Interviewer: The starting design is a nanobody against the ribonuclease VapC from Caldilineaceae.

Target: MGFLIDSAVLIAVERERISLDKITADLTDHPLAMSAITASELLHGVHRAKEAPIRHKRANFVDYLLGLFPVIPVDLEVARIHAVLWAGLAERGEQIGAHDLLIAATARSLNYGVVTFYVREFERIPNLTIYNPAAS

Starting design: EVQLLESGGGLVQPGGSLRLSCAASGRTSNTLFMAWFRQAPGKERELVSEIIGGERINYADSVKGRFTISRDNSKNTLYLQMNSLKPEDTAVYYCNALVRSSGRFTDYWGQGTLVTVSS

A model of the two together, with the target as the first chain:
């Protein structure tokens, strides 16, 4: 089983608040990847940086992550799963953020879990494994 | 958008105590980090303590056992209880929050509150 790492965890790694080496050691033998949605969120953060030195440093780190982890596209298989999950949430009167639902659908398409701080958000998704690197 | 306002700084003798407050207003749901930083004259801003994901608390080695971070969600307020203060704790203390909204991550900073530890 593999895991998708979400943006919040990767930002925490960039800021040296969480160790990437510790995450990879805890998840030895588990492939690690990111969703195209996560890639979009990280790249958006690069373009939102107003000062050139900050933007360059952030861009370098994001480029490093994009070379380190496979980026999983949102394709028709993901879209079909996303539609099922979205309809199911609506029937239960539950909501999850639009980006997080796409990340969850991407994980489900691969039978992957998610590395995230947002346990309550992702718990609404049936049959999704969650690894929280902030839990102690 | 989020606004952060620090208070509780002041002049205190070595060994004394202060409690800093950071009142947060605006859209504070999905706060990823809440943290205290400090900056002494001529030095870089440094992390003092943080709450990550609402669960994990970290302290800088220099303040462990003396400082305690906490949050009151009903008041949207972050606290830093500072005990056994030393002259090297003299700095401007800043509240910081990293907030996620619709996939966008934004840092918010307060204006800071001065803590002076001097006999």

How does it sit?

Designer: All structures and outcomes here are computed, and none has been checked by experiment. Numbering runs sequentially along each chain, without an antibody scheme. The binder's Phe33, Leu47, Glu50 and Ile52 gather around target Arg17, with Glu50 forming a salt bridge. In the binder's CDR3 loop, Asp107 pairs with target Arg15, Arg100 pairs with target Glu41 and Asp100, and Phe105 lies against a helix near the target's N-terminus.

Interviewer: Binder Phe33, in CDR1, rests on target Ala12 and Arg17. What does Phe33 to Gly do?

Designer: It is predicted to be severely damaging, leaving no reliable placement on the target. Glycine has no side chain, so the loss of the ring's packing is a likely cause.

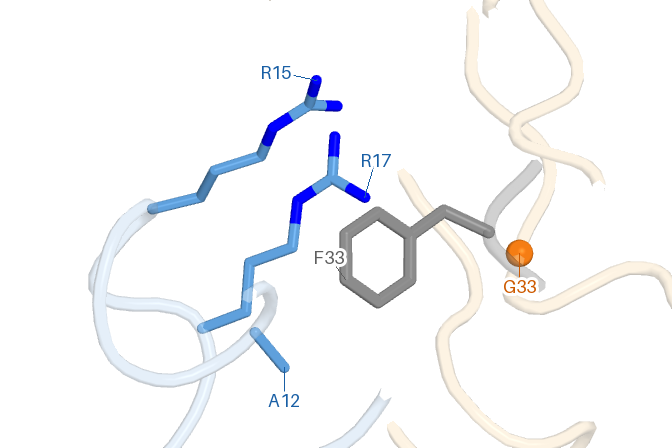
Phe33 to Gly, with the old side chain gray, the new residue orange, and target Ala12, Arg15 and Arg17 blue. In every panel, a dashed line is a polar contact in that particular model; the text counts only contacts that most of the models share.

Interviewer: What about Phe33 to Asp, together with Asp107 to Glu at the salt bridge to target Arg15?

Designer: The pair is predicted to be very damaging, and the binder finds no convincing position. Nearby target arginines might seem to invite an acid, but aspartate probably cannot replace a broad nonpolar ring. Neither edit is isolated here.

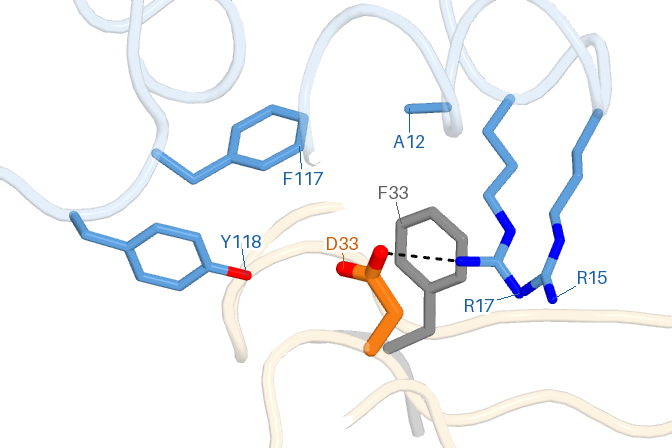
Phe33 to Asp, near target Ala12, Arg15 and Arg17.

Interviewer: And Phe105 to Ser with Asp107 to Tyr? The old residues meet target Ser7, Ala8 and Ile11, and target Arg15, respectively.

Designer: Strongly damaging, by prediction, with no dependable pose. Giving up both a large hydrophobic side chain and a charge pair may remove too much of CDR3's support.

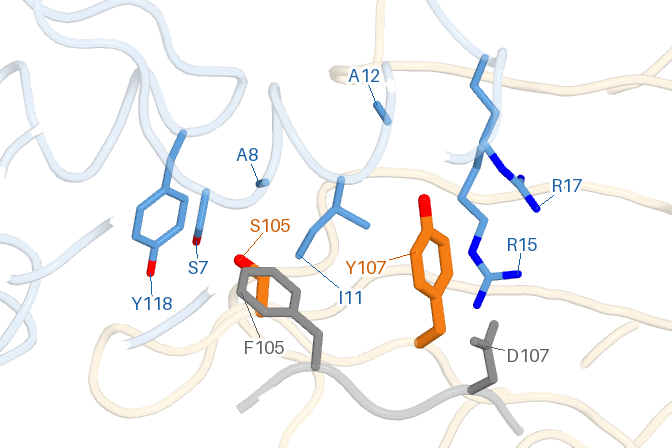
Phe105 to Ser and Asp107 to Tyr, with target Ser7, Ala8, Ile11 and Arg15.

Interviewer: In CDR2, binder Arg56 touches target Ile18 and Ala134 and hydrogen-bonds to the backbone of Pro133. How does Arg56 to Lys fare?

Designer: It is predicted to be tolerated, with no real change, so the start remains the running best. Lysine keeps the packing without the hydrogen bond, suggesting that bond matters little.

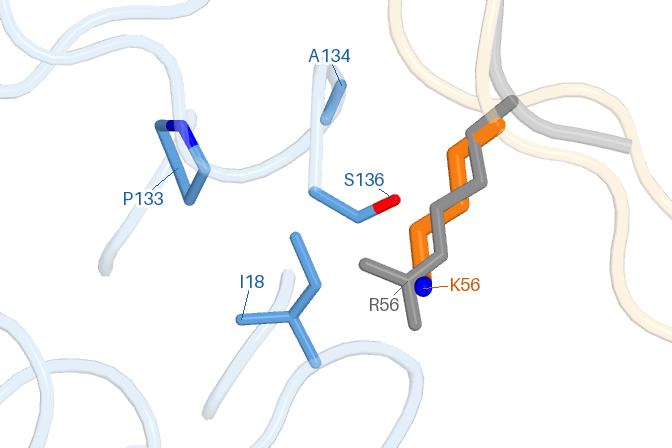
Arg56 to Lys, beside target Ile18, Pro133 and Ala134.

Interviewer: Binder Leu98 leans on target Arg15, and Phe105 on the helix around target Ile11. What of Leu98 to Ile with Phe105 to Ile?

Designer: This design is predicted to be heavily damaging. Ile105 keeps the ring's partners, but Ile98 only grazes target Arg15 and Arg17, and binder Arg100 stops packing against target Tyr118. Isoleucine's branch near the backbone may fit poorly at 98, though either edit could be responsible.

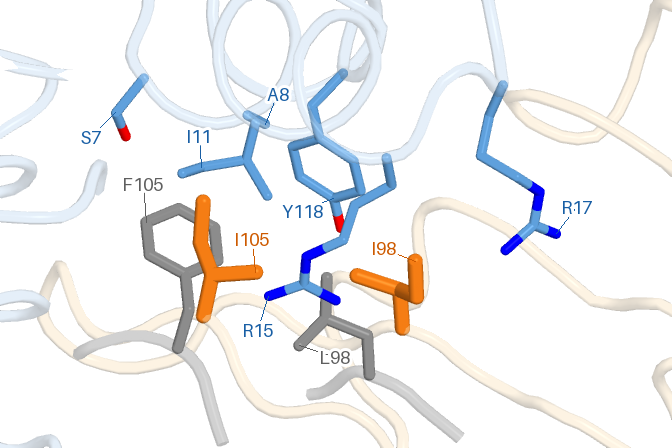
Leu98 to Ile and Phe105 to Ile, with target Ala8, Ile11, Arg15 and Arg17.

Interviewer: Binder Leu32, in CDR1, contacts target Ala8 and Phe117. What happens with Leu32 to Ile?

Designer: The edit is predicted to be advantageous and enters the running best. Ile32 keeps those contacts and adds target Tyr118. Its different branching seems to fit this aromatic patch better.

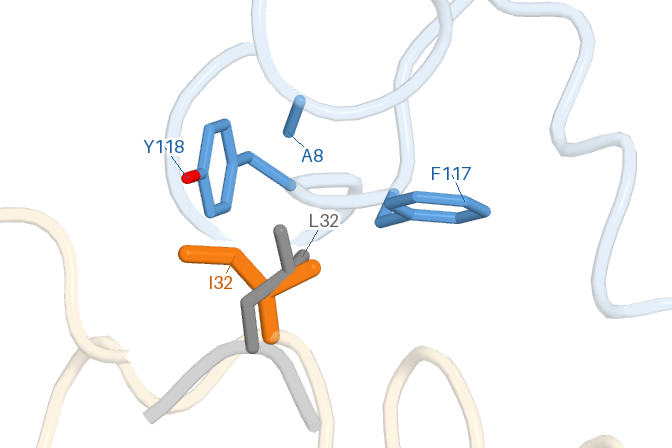
Leu32 to Ile, against target Ala8, Phe117 and Tyr118.

Interviewer: On that design, take Leu98 to Ile, beside target Arg15, with Gly103 to Met, where the glycine only brushes target Glu41 and His99.

Designer: Together they are predicted to be severely damaging. No trustworthy pose emerges, so contacts cannot explain it. Both designs with Ile98 fare badly, but each carries another edit.

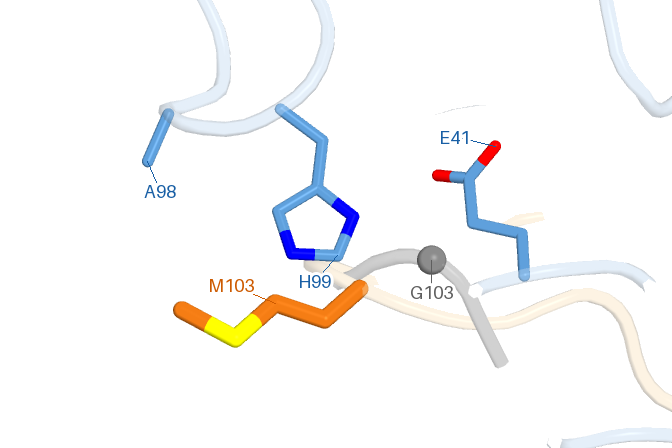
Gly103 to Met, near target Glu41, Ala98 and His99.

Interviewer: How about Ile52 to Val with Ser102 to Gly? The isoleucine lies against target Arg17 and Phe117, while the serine hardly reaches target His99.

Designer: The combination is predicted to be advantageous, and both edits join Ile32 in the running best. Val52 keeps only Phe117. Elsewhere, binder Phe33 gains target Arg15, Glu55 meets target Ala134, and Arg56 hydrogen-bonds to the backbone of target Ser136. Smaller residues may let the loops settle, though the credit cannot be divided.

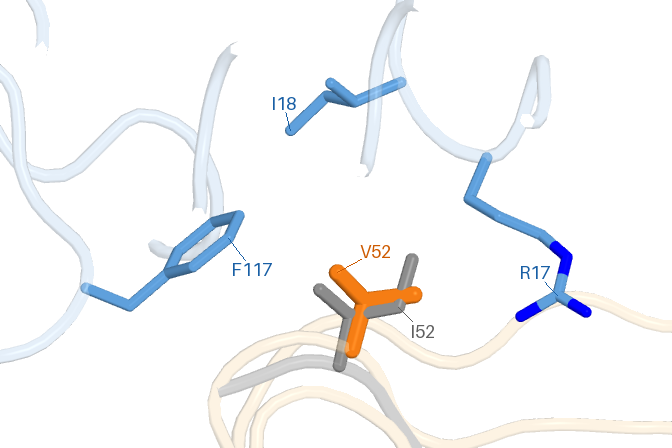
Ile52 to Val, with target Arg17, Ile18 and Phe117.

Interviewer: Binder Ile32 now touches target Ala8, Phe117 and Tyr118, and Phe105 still covers target Ser7, Ala8 and Ile11. What about Ile32 to Val with Phe105 to Gln?

Designer: That is predicted to be damaging. Val32 retains only Ala8, while Gln105 touches Ile11 and hydrogen-bonds to Ser7. Binder Phe33 also loses target Ala12. New hydrogen bonds form elsewhere, but apparently do not repay the lost packing.

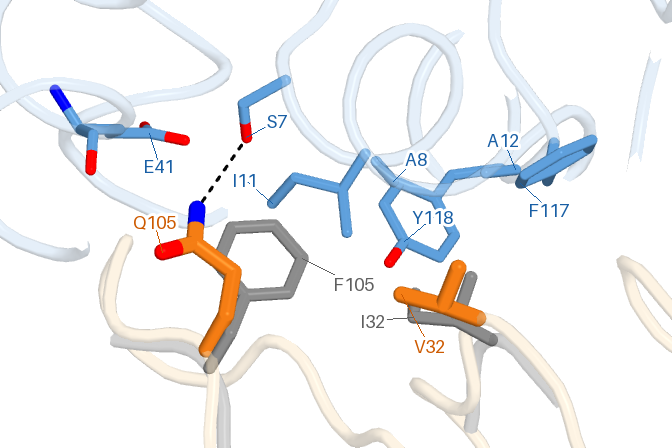
Ile32 to Val and Phe105 to Gln, with target Ser7, Ala8, Ile11, Phe117 and Tyr118.

Interviewer: Consider Glu50 to Arg, Gly53 to Arg, Arg100 to Ser and Gly103 to Arg. Glu50 pairs with target Arg17, and Arg100 with target Glu41 and Asp100. Gly53 skims target Phe117 and Ala134, and Gly103 skims target Glu41 and His99.

Designer: The set is predicted to be highly damaging, with no credible placement. It removes salt bridges and puts a positive charge beside target Arg17, so repulsion is plausible, as is crowding where the glycines sit.

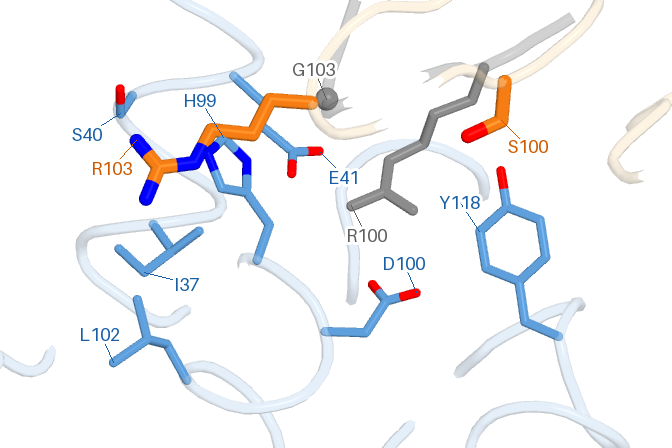
Gly103 to Arg and Arg100 to Ser, laid onto the earlier design's pose near target Glu41, His99, Asp100 and Tyr118.

Interviewer: And Arg100 to His alone? Besides its salt bridges, that arginine rests on target Tyr118.

Designer: It is predicted to be damaging. His100 stays against Tyr118 and hydrogen-bonds to it and to target Glu41, but the salt bridges disappear, as does binder Arg56's bond to target Ser136. A shorter, mostly neutral side chain probably leaves the acidic patch short of a positive partner.

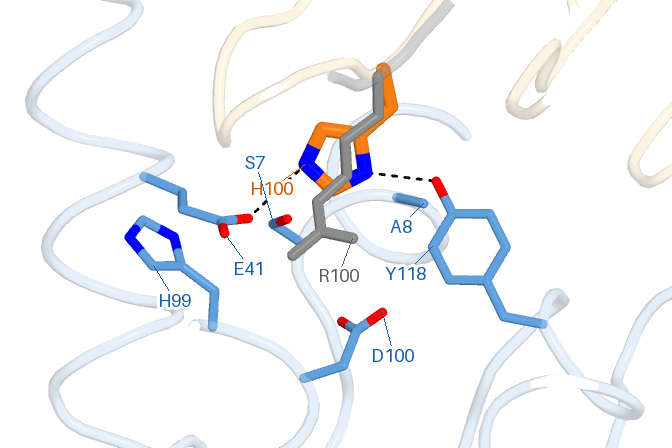
Arg100 to His, among target Glu41, Asp100 and Tyr118.

Interviewer: What does Arg56 to Lys do now that the arginine touches target Ala134 and bonds to the Ser136 backbone?

Designer: The swap is predicted to be tolerated, essentially neutral, and is not carried forward. Lys56 lies against target Ile18 and Ala134. Again the backbone hydrogen bond looks dispensable.

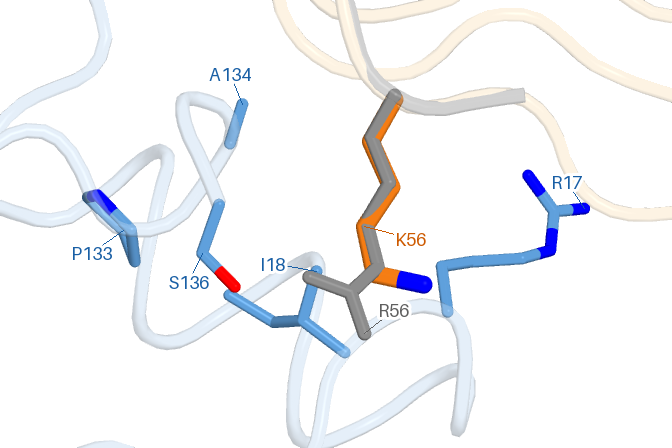
Arg56 to Lys, near target Ile18, Ala134 and Ser136.

Interviewer: What about Phe105 to Gln by itself, replacing the ring over target Ser7, Ala8 and Ile11?

Designer: Tolerated is the prediction, with about the same standing, so the running best keeps Phe105. Gln105 touches target Ile11 and Gly45 and hydrogen-bonds to Arg15. Binder Ile32 moves from target Phe117 and Tyr118 to Ile11 and Ala12. Polar contact may offset the missing ring, which points to Val32 as the liability in the earlier pairing.

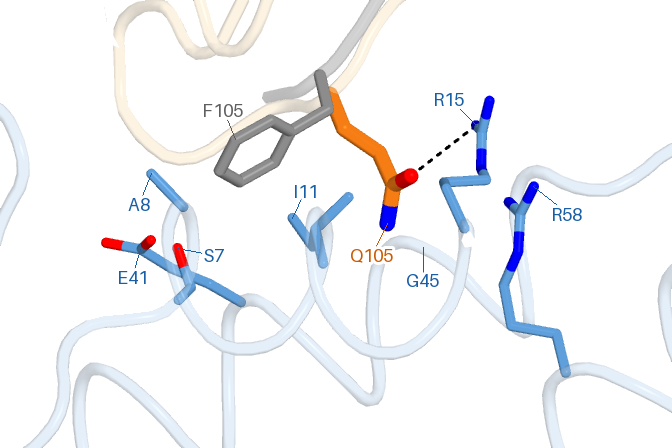
Phe105 to Gln, with target Ile11, Arg15 and Gly45.

Interviewer: Suppose that same Phe105 to Gln comes with Asn30 to Arg, in CDR1, where the asparagine scarcely meets target Tyr118.

Designer: This pair is predicted to be very damaging. Arg30 forms a salt bridge with target Asp100 and rests on Tyr118, while Gln105 touches target Ile11 and Arg58. Binder Ile32 loses target Tyr118, and Arg56 its bond to target Ser136. Since Gln105 alone is neutral, adding Arg30 appears responsible, perhaps because it competes with binder Arg100 for the same site.

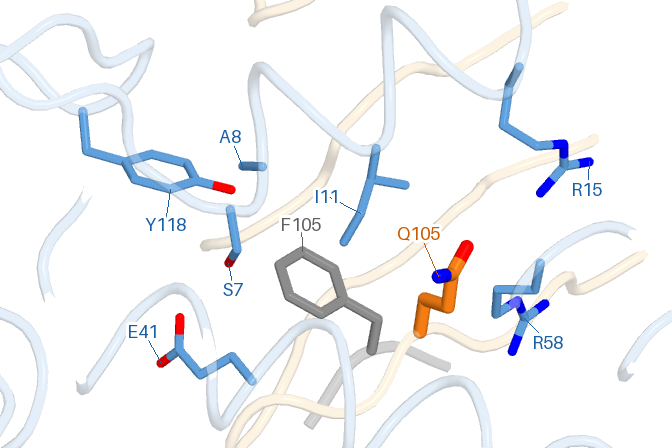
Phe105 to Gln, beside target Ile11, Arg58 and Tyr118.

Interviewer: Binder Phe33 covers target Ala12, Arg15 and Arg17, and Gly53 lies at the edge of target Phe117 and Ala134. What of Phe33 to Tyr with Gly53 to Tyr?

Designer: They are predicted to be severely damaging, and the binder's position becomes uncertain. There may be no room for the added hydroxyl at 33 or the whole ring at 53.

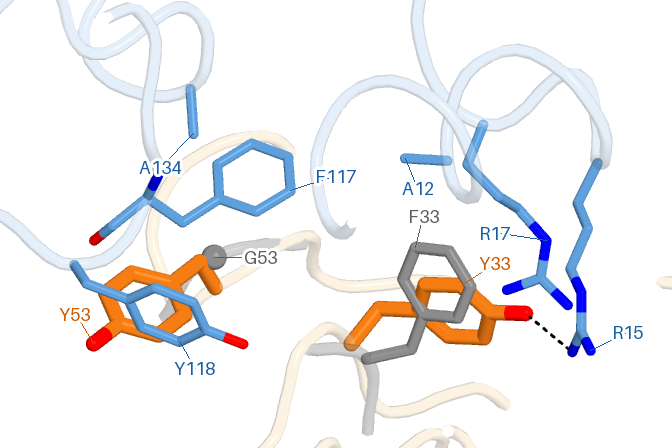
Phe33 to Tyr and Gly53 to Tyr, with target Ala12, Arg15, Arg17, Phe117 and Ala134.

Interviewer: Take Asn30 to Arg, Ile32 to Val, Arg100 to His and Phe105 to Gln together. Asn30 and Ile32 sit by target Tyr118, Arg100 pairs with target Glu41 and Asp100, and Phe105 covers target Ser7, Ala8 and Ile11.

Designer: This set is predicted to be advantageous, and all four edits enter the running best. Arg30 pairs with target Asp100 and lies against Tyr118. His100 moves to target Ala8 and Ile11, and Val32 to target Ile11 and Ala12. Gln105 touches target Ile11 and Arg58 and hydrogen-bonds to Glu14, Arg15 and Arg58. The backbone of binder Gly102 also bonds to target His44, although some contacts go, including binder Phe33's with target Ala12.

Interviewer: Why, when these edits are neutral or damaging in smaller sets?

Designer: The likely explanation is an exchange of roles. Arg30 takes over the acidic site without a competing arginine, while His100 covers helix surface that Phe105 vacates. The gain belongs to the combination.

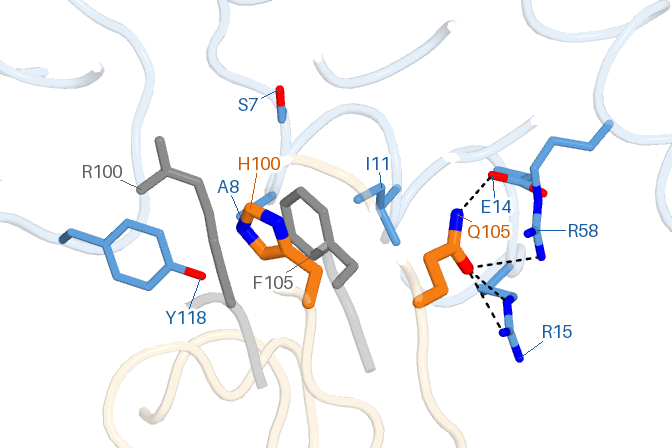
Phe105 to Gln and Arg100 to His, with target Ala8, Ile11, Glu14, Arg15 and Arg58.

Interviewer: From there, what about Phe33 to Ile, Arg56 to Lys, Ser101 to Pro and Asp107 to Glu? Phe33 contacts target Arg15 and Arg17, Arg56 meets target Ala134, Ser101 grazes target His44, and Asp107 pairs with target Arg15.

Designer: These are predicted to be strongly damaging. Lys56 and Glu107 keep their partners, but Ile33 holds only Arg17 and Pro101 makes no lasting contact. Binder Val32 loses target Ile11 and Ala12, and Gln105 its hydrogen bond to target Arg58. The missing ring or a loop stiffened by proline could be the cause.

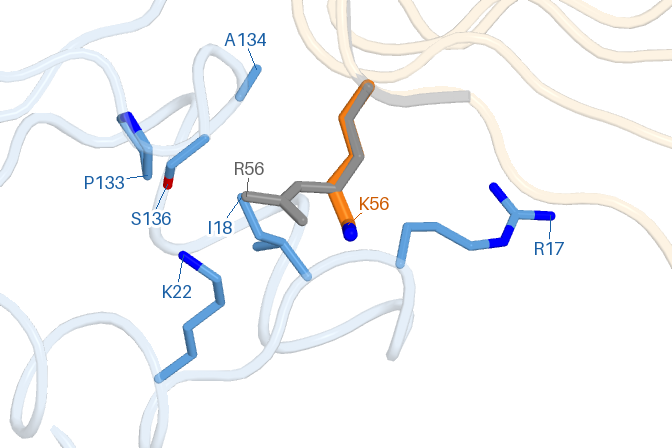
Arg56 to Lys, near target Ile18, Pro133 and Ala134.

Interviewer: Which design is best overall?

Designer: The one carrying Asn30 to Arg, Leu32 to Val, Ile52 to Val, Arg100 to His, Ser102 to Gly and Phe105 to Gln. Together these are predicted to be highly advantageous over the start, with a confidently modelled interface.

Final design: EVQLLESGGGLVQPGGSLRLSCAASGRTSRTVFMAWFRQAPGKERELVSEIVGGERINYADSVKGRFTISRDNSKNTLYLQMNSLKPEDTAVYYCNALVHSGGRQTDYWGQGTLVTVSS

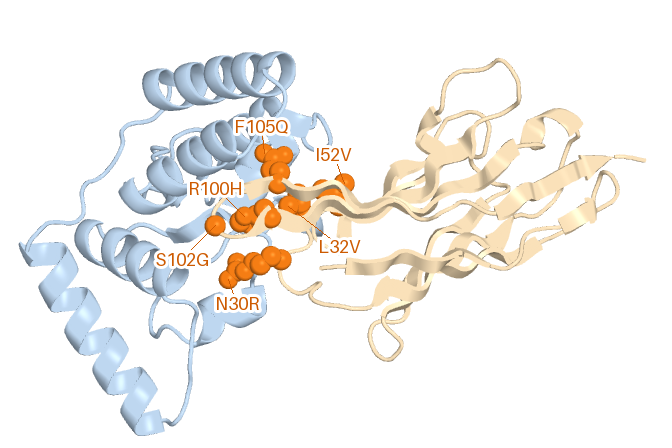
The whole final complex, with the target pale blue, the binder pale orange and side chains that differ from the start as orange spheres.

Interviewer: What does this target want from a binder?

Designer: The predictions favor surrounding target Arg15 and Arg17 with nonpolar packing from Phe33, Val52 and Leu98, and with acidic partners at Glu50 and Asp107. They favor a single arginine by target Asp100 and Tyr118, supplied from binder position 100 or 30. Arg30 does best alongside Val32 and His100, which cover the helix around target Ile11, and Gln105, whose amide reaches target Glu14, Arg15 and Arg58. Binder position 56 accepts arginine or lysine.

They disfavor arginines at both 30 and 100, or at neither. Every design replacing Phe33 fares badly, as do those changing Glu50, Leu98 or Asp107 or enlarging Gly53 or Gly103, although among these only Phe33 to Gly stands alone. Positions 30, 32, 100 and 105 are best chosen together, because their predicted value depends on the combination.